Substitutions in a minibinder against a Clostridiales histidine kinase

The target is a histidine kinase from a Clostridiales bacterium, possibly a single domain of it.

Target sequence: MPEIALHLLDLVQNSIRAGAKTVRIVIDLSAQLLLTLTLMDDGCGMDEEMAALAHSPFGTSRTTRKVGLGIPLTRESALATGGSFSLTSEPGIGTTVTASFDTRHIDCPPLGKLEDTLVSLILANPDQPEFEISLSSKDANEVLDTRQIKQTLGTVPITTPDVALWLTACLRDMTENTLGGITS

Starting minibinder: QSEEEAVEERIEEVLRWLRRMSRRNLKEFIRDFKKVFQEELERLIKNGSSSFDIRYYRKLLELLEEFE

Predicted complex (target, then binder):
Amino acid sequence: MPEIALHLLDLVQNSIRAGAKTVRIVIDLSAQLLLTLTLMDDGCGMDEEMAALAHSPFGTSRTTRKVGLGIPLTRESALATGGSFSLTSEPGIGTTVTASFDTRHIDCPPLGKLEDTLVSLILANPDQPEFEISLSSKDANEVLDTRQIKQTLGTVPITTPDVALWLTACLRDMTENTLGGITS
Amino acid sequence: QSEEEAVEERIEEVLRWLRRMSRRNLKEFIRDFKKVFQEELERLIKNGSSSFDIRYYRKLLELLEEFE
Repeated sequence: MPEIALHLLDLVQNSIRAGAKTVRIVIDLSAQLLLTLTLMDDGCGMDEEMAALAHSPFGTSRTTRKVGLGIPLTRESALATGGSFSLTSEPGIGTTVTASFDTRHIDCPPLGKLEDTLVSLILANPDQPEFEISLSSKDANEVLDTRQIKQTLGTVPITTPDVALWLTACLRDMTENTLGGITS
Repeated sequence: QSEEEAVEERIEEVLRWLRRMSRRNLKEFIRDFKKVFQEELERLIKNGSSSFDIRYYRKLLELLEEFE
């Protein structure tokens, strides 16, 4: 199974293909070490038929053509840990995916390089979507919003190398401060 | 609303954001970005760019000096 950060990357790519203007990424680590990933977008959404395919077992050509492999693989990965998976979507409104992973389970995939994944998503998509990233645990809650960063930068591009280095350091600190209980 | 008032509102939003940063992230932000913002201000002046953007960067650089 892919690392959790790669599952996130696949899900965000779906939001981008859906034309989302904003993608909200919420990652919470409970005191019981349950990791909950929620991704919310304002893209084109899914009708009932497409949403039903997203819950179908992967490996059929119809499922793969319609929803890709990211949603089914994430669902299987979360359920393999005894966690959960849900998807809600409405055409013209957007999509919300929630997946939970019991990080104490032997089959739980590693978190991966979450900060690198998030920086890559931001830098590869400098104009759209905007990203709001919230990381939380029992004792910490940290948020990074590309809209606020771009407002501060003004006419300086978010892709400027010094900006990229600062983003990487900032997201690494956020990840360590909130999710450090599972990163080793 | 005057241009100066609009610039001040934006600077206040930036100040609130900078105050929420950890000390380490803020120190790195100031160290890494002052030169970037100085160079951008020079570019904007040379190109005859909007007075709003020029005023913004002047105020932003003043703000960053106060955090040092």

The site comprises target helix residues Q148–L153, D162, V163, W166, C170 and D173, and loop residues G154–V156 and T160. The three-helix binder has 68 residues, so higher numbers always denote the target. All structures and effects on binding are computed rather than measured. Each mutant is compared with its parent, the best design so far.

1. F37->Y/Y57->P. F37, in helix 2, rests on target L153 and V156; Y57, in helix 3, hydrogen-bonds to T155 and the backbone of L153, T155 and V156. The mutant ranks far lower. It cannot be placed reliably on the target. Proline cannot make tyrosine's hydrogen bonds and may distort the helix, while the added hydroxyl at 37 may suit its nonpolar surroundings poorly.

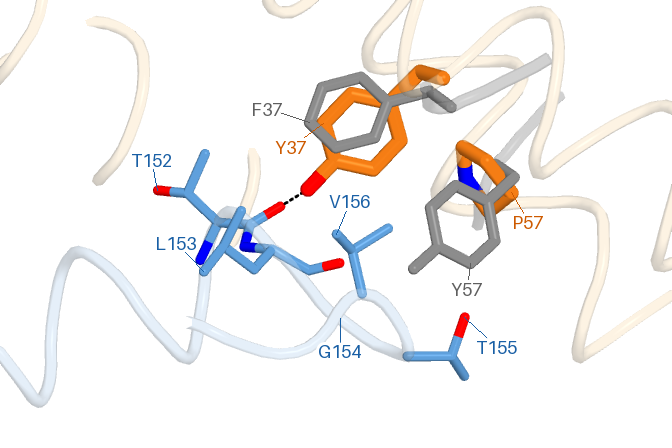
F37->Y/Y57->P near target T152–V156, with old side chains in gray, new ones in orange and target residues in blue. In every panel, a dashed line is a polar contact in that particular model; a bond that most other predictions lack is treated as absent in the text.

2. V14->T/W17->F. In helix 1, V14 touches target T152, and W17 lies against Q148, I149, T152 and W166. Predicted binding is essentially unchanged, and the parent stays. Both new residues keep these contacts, probably because threonine resembles valine in shape and phenylalanine still offers an aromatic face.

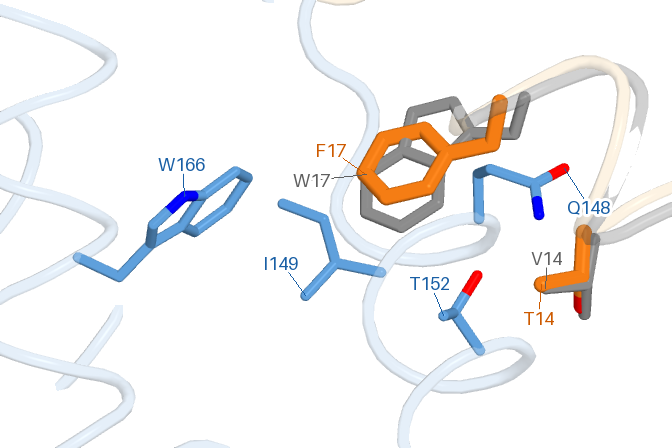
V14->T/W17->F beside target Q148, I149, T152 and W166.

3. D32->P/E40->G. In helix 2, D32 grazes target D162, while E40 hydrogen-bonds to T155 and leans on T155 and V156. This mutant is a poorer predicted binder. Neither new residue keeps steady contact with the target. Losing the grip on the loop may contribute, and both proline and glycine tend to destabilize helices.

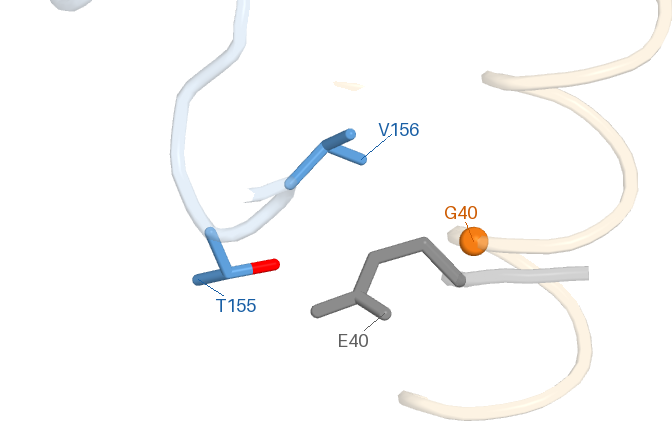
E40->G beside target T155 and V156.

4. W17->L/E28->W. W17 covers target Q148, I149, T152 and W166; E28, in helix 2, only brushes W166 and A169. The mutant ranks level with the parent and is not kept. L17 makes only faint contact, but W28 settles on A169 and D173. Binder R20 gains a hydrogen bond to Q148 and D32 meets W166, while E40 loses packing on T155 and Y56 its bond to the Q151 backbone. Gains and losses may cancel.

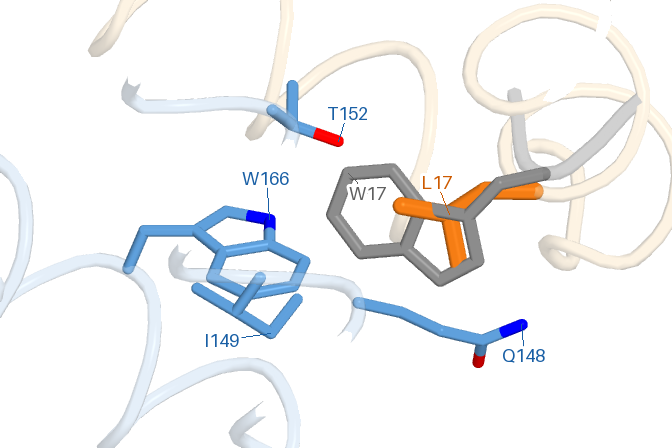
W17->L beside target Q148, I149, T152 and W166.

5. R10->H/F33->Q. R10, in helix 1, lies along target Q151 and hydrogen-bonds to its backbone; F33, in helix 2, sits on V163 and W166. The pair is predicted to diminish binding sharply. No dependable pose emerges. Histidine may lack arginine's reach, and polar glutamine may be ill suited to a hydrophobic patch.

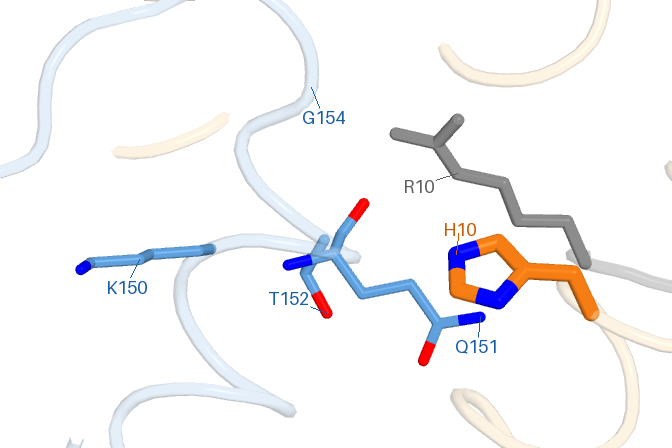
R10->H near target K150, Q151, T152 and G154, with the mutant overlaid on the parent's pose.

6. D32->E/E40->D. D32 is marginally in contact with target D162, and E40 engages T155 and V156. The ranking hardly moves, so the parent remains. D40 keeps the T155 hydrogen bond and the V156 contact, suggesting that a shorter acid suffices. E32 brings negative charge near D162, perhaps offset by new contacts of binder N25 with D173 and F29 with T152.

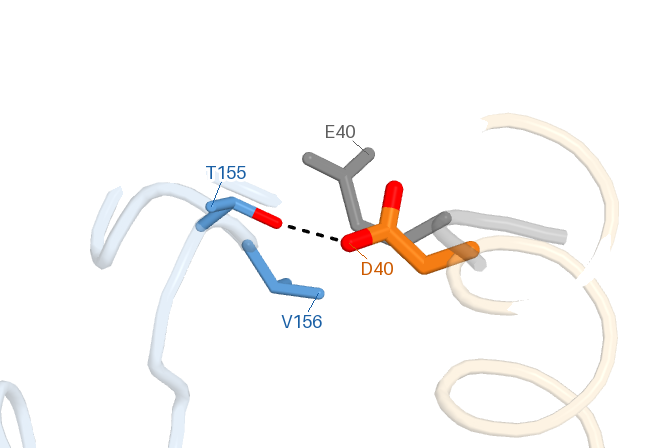
E40->D beside target T155 and V156.

7. E28->N/L44->H. Both helix 2 residues are peripheral, E28 skimming target W166 and A169, and L44 skimming T155. The mutant ranks higher and becomes the parent. N28 remains peripheral, whereas H44 lies against T155 and hydrogen-bonds to it; Y57 loses its bond to the V156 backbone. A polar partner for threonine plausibly helps, though removing a negative charge near an acidic target helix may also count.

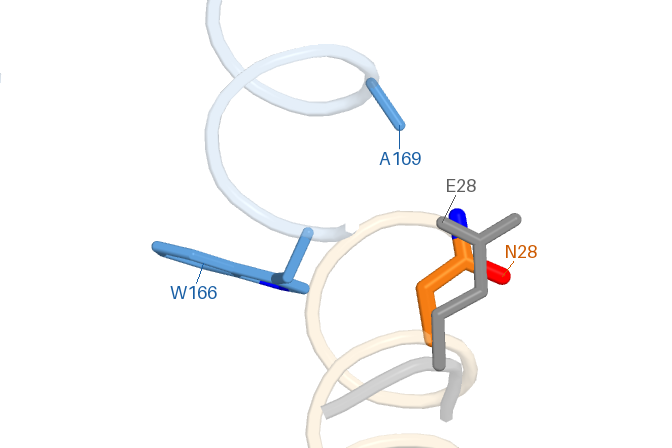
E28->N beside target W166 and A169.

8. E13->S/N25->D. E13, in helix 1, hydrogen-bonds to target Q151; N25, in helix 2, touches C170 and bonds through its backbone to W166. Predicted binding stays about the same, and the mutant is set aside. S13 bonds to both Q148 and Q151. D25 keeps the backbone bond but approaches the like charges of E142 and D173, and R10 loses its Q151 backbone bond, so opposing effects may balance.

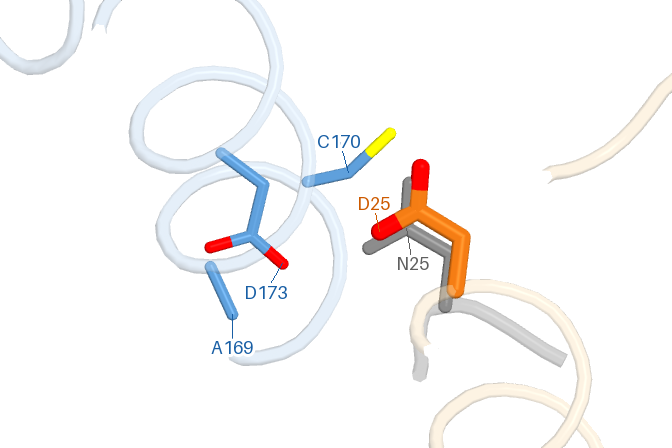
N25->D near target A169, C170 and D173.

9. M21->Y/L60->V. M21, in the loop after helix 1, rests on target W166; L60, in helix 3, just reaches T152. The result is a poorer predicted binder. Y21 touches W166 and C170, and binder F29 and F37 pick up T152, while V60 has no lasting target contact. These contacts do not explain the decline; valine's weaker preference for helices might contribute.

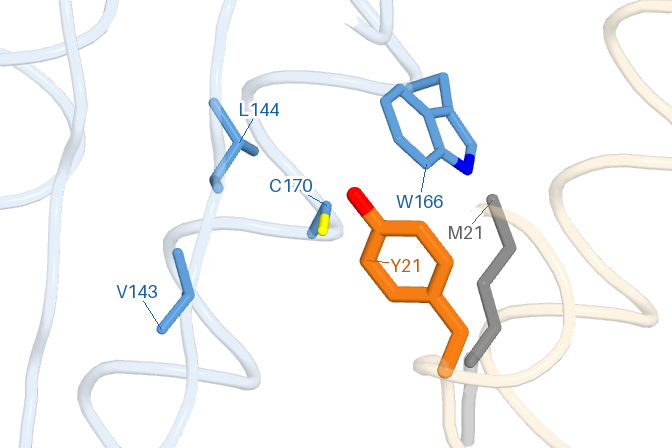
M21->Y near target V143, L144, W166 and C170.

10. E8->N/W17->F. In helix 1, E8 has no stable target contact, while W17 meets Q148, I149, T152 and W166. The mutant ranks alongside the parent, which is retained. N8 stays out of the interface, and F17 keeps its neighbors except W166. Binder E13 now packs against Q151 and F29 against T152. The smaller ring again appears adequate.

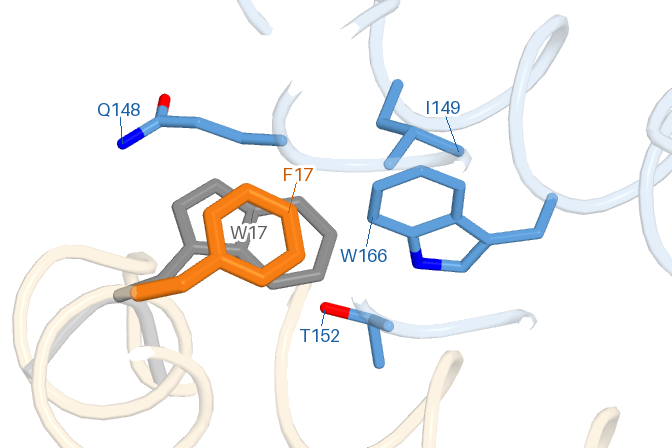
W17->F beside target Q148, I149, T152 and W166.

11. F37->V/L60->F. F37 sits against target L153 and V156, and L60 lightly touches T152. A large drop in binding is predicted. The binder shifts, leaving V37 without steady target contact and F60 against target L69. Shrinking one hydrophobic side chain while enlarging another may spoil the fit to the original site.

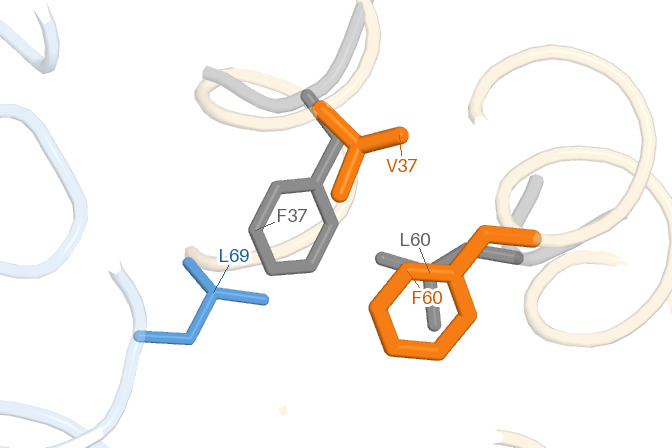
F37->V/L60->F and target L69, with the parent overlaid on the mutant's pose.

12. F29->Y/F37->L. In helix 2, F29 contacts target W166, and F37 contacts L153 and V156. This is a much poorer predicted binder. Y29 keeps W166 and binder V36 gains T160, but L37 only grazes T152, L153 and V156. With mutants 1 and 11, this suggests that position 37 needs phenylalanine's size and nonpolar ring, although it never changes alone.

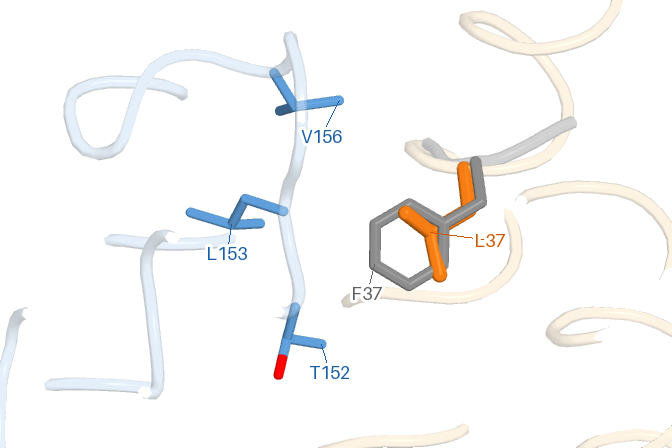
F37->L beside target T152, L153 and V156.

13. Y56->K/Y57->S. In helix 3, Y56 hydrogen-bonds to the target T152 backbone, and Y57 to T155 and the L153 and T155 backbone. The mutant ranks far below the parent. K56 bonds to the Q151 backbone instead, and S57 loses steady contact, presumably being too short. Binder R10 and H44 lose their hydrogen bonds, and D32 nears the like-charged D162. New contacts of S22 with D173 and F37 with T152 evidently do not compensate.

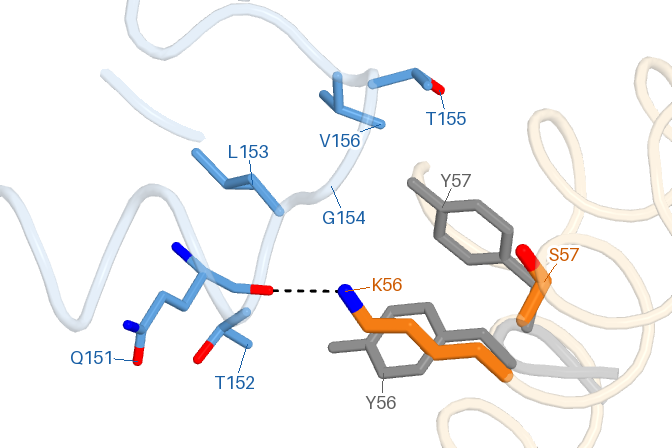
Y56->K/Y57->S beside target Q151–V156.

14. R24->E/E40->H. R24, in helix 2, forms a salt bridge with target D173; E40 hydrogen-bonds to T155 and contacts V156. The substitutions are predicted to diminish binding. H40 preserves the glutamate's contacts, whereas E24 no longer engages the target. Reversing the charge opposite D173 is therefore the likelier cause, though it is not tested separately.

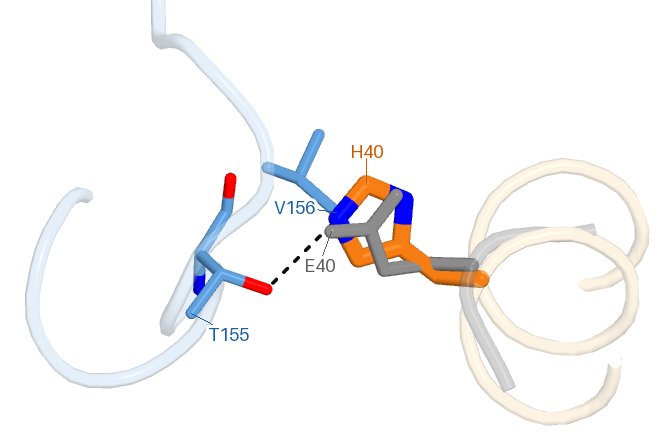
E40->H beside target T155 and V156.

15. W17->F/F33->L. W17 lies on target Q148, I149, T152 and W166, and F33 on L153, V163 and W166. The pair is predicted to boost binding and is kept. F17 retains Q148, I149 and T152, while L33 meets D162 and V163; neither touches W166. Since W17->F appears in the neutral mutants 2 and 10, leucine or the combination may be responsible, but the contacts offer no clear explanation.

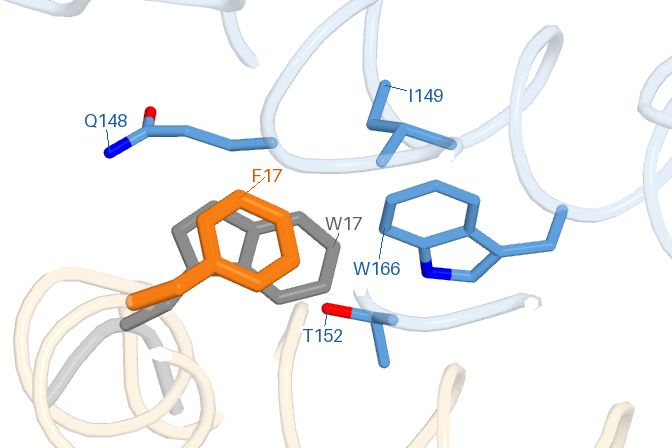
W17->F beside target Q148, I149, T152 and W166.

The best design is mutant 15, which carries W17->F/E28->N/F33->L/L44->H. It ranks higher than the starting design, and its interface is predicted with confidence.

Final sequence: QSEEEAVEERIEEVLRFLRRMSRRNLKNFIRDLKKVFQEELERHIKNGSSSFDIRYYRKLLELLEEFE

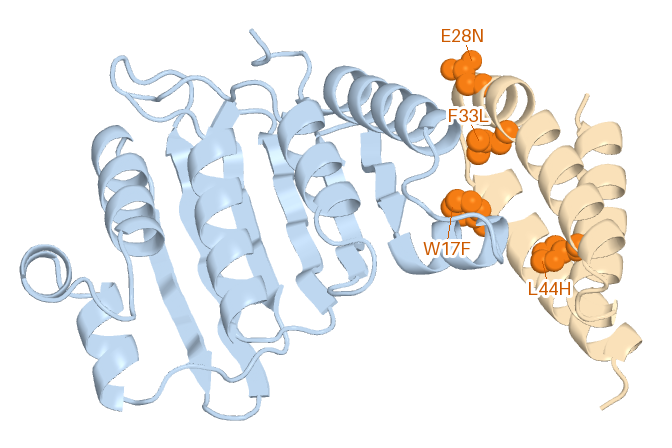
The final complex, with the target in pale blue, the binder in pale orange and side chains that differ from the start as orange spheres.

Although every substitution is made in a pair, the predictions favor a hydrophobic center with polar edges. In the center, they favor phenylalanine at binder position 37 against target L153 and V156, a nonpolar residue such as leucine at 33 against V163, and an aromatic ring at 17 over Q148, I149 and T152, with M21 and F29 covering W166. At the edges, they favor tyrosines at 56 and 57 reaching the target backbone, hydrogen-bonding side chains at 40 and 44 for T155, and arginines at 10 for Q151 and at 24 for D173. They argue against replacing F37, shortening Y57, placing a polar residue at 33 or an acid at 24, and introducing proline or glycine into the interface helices.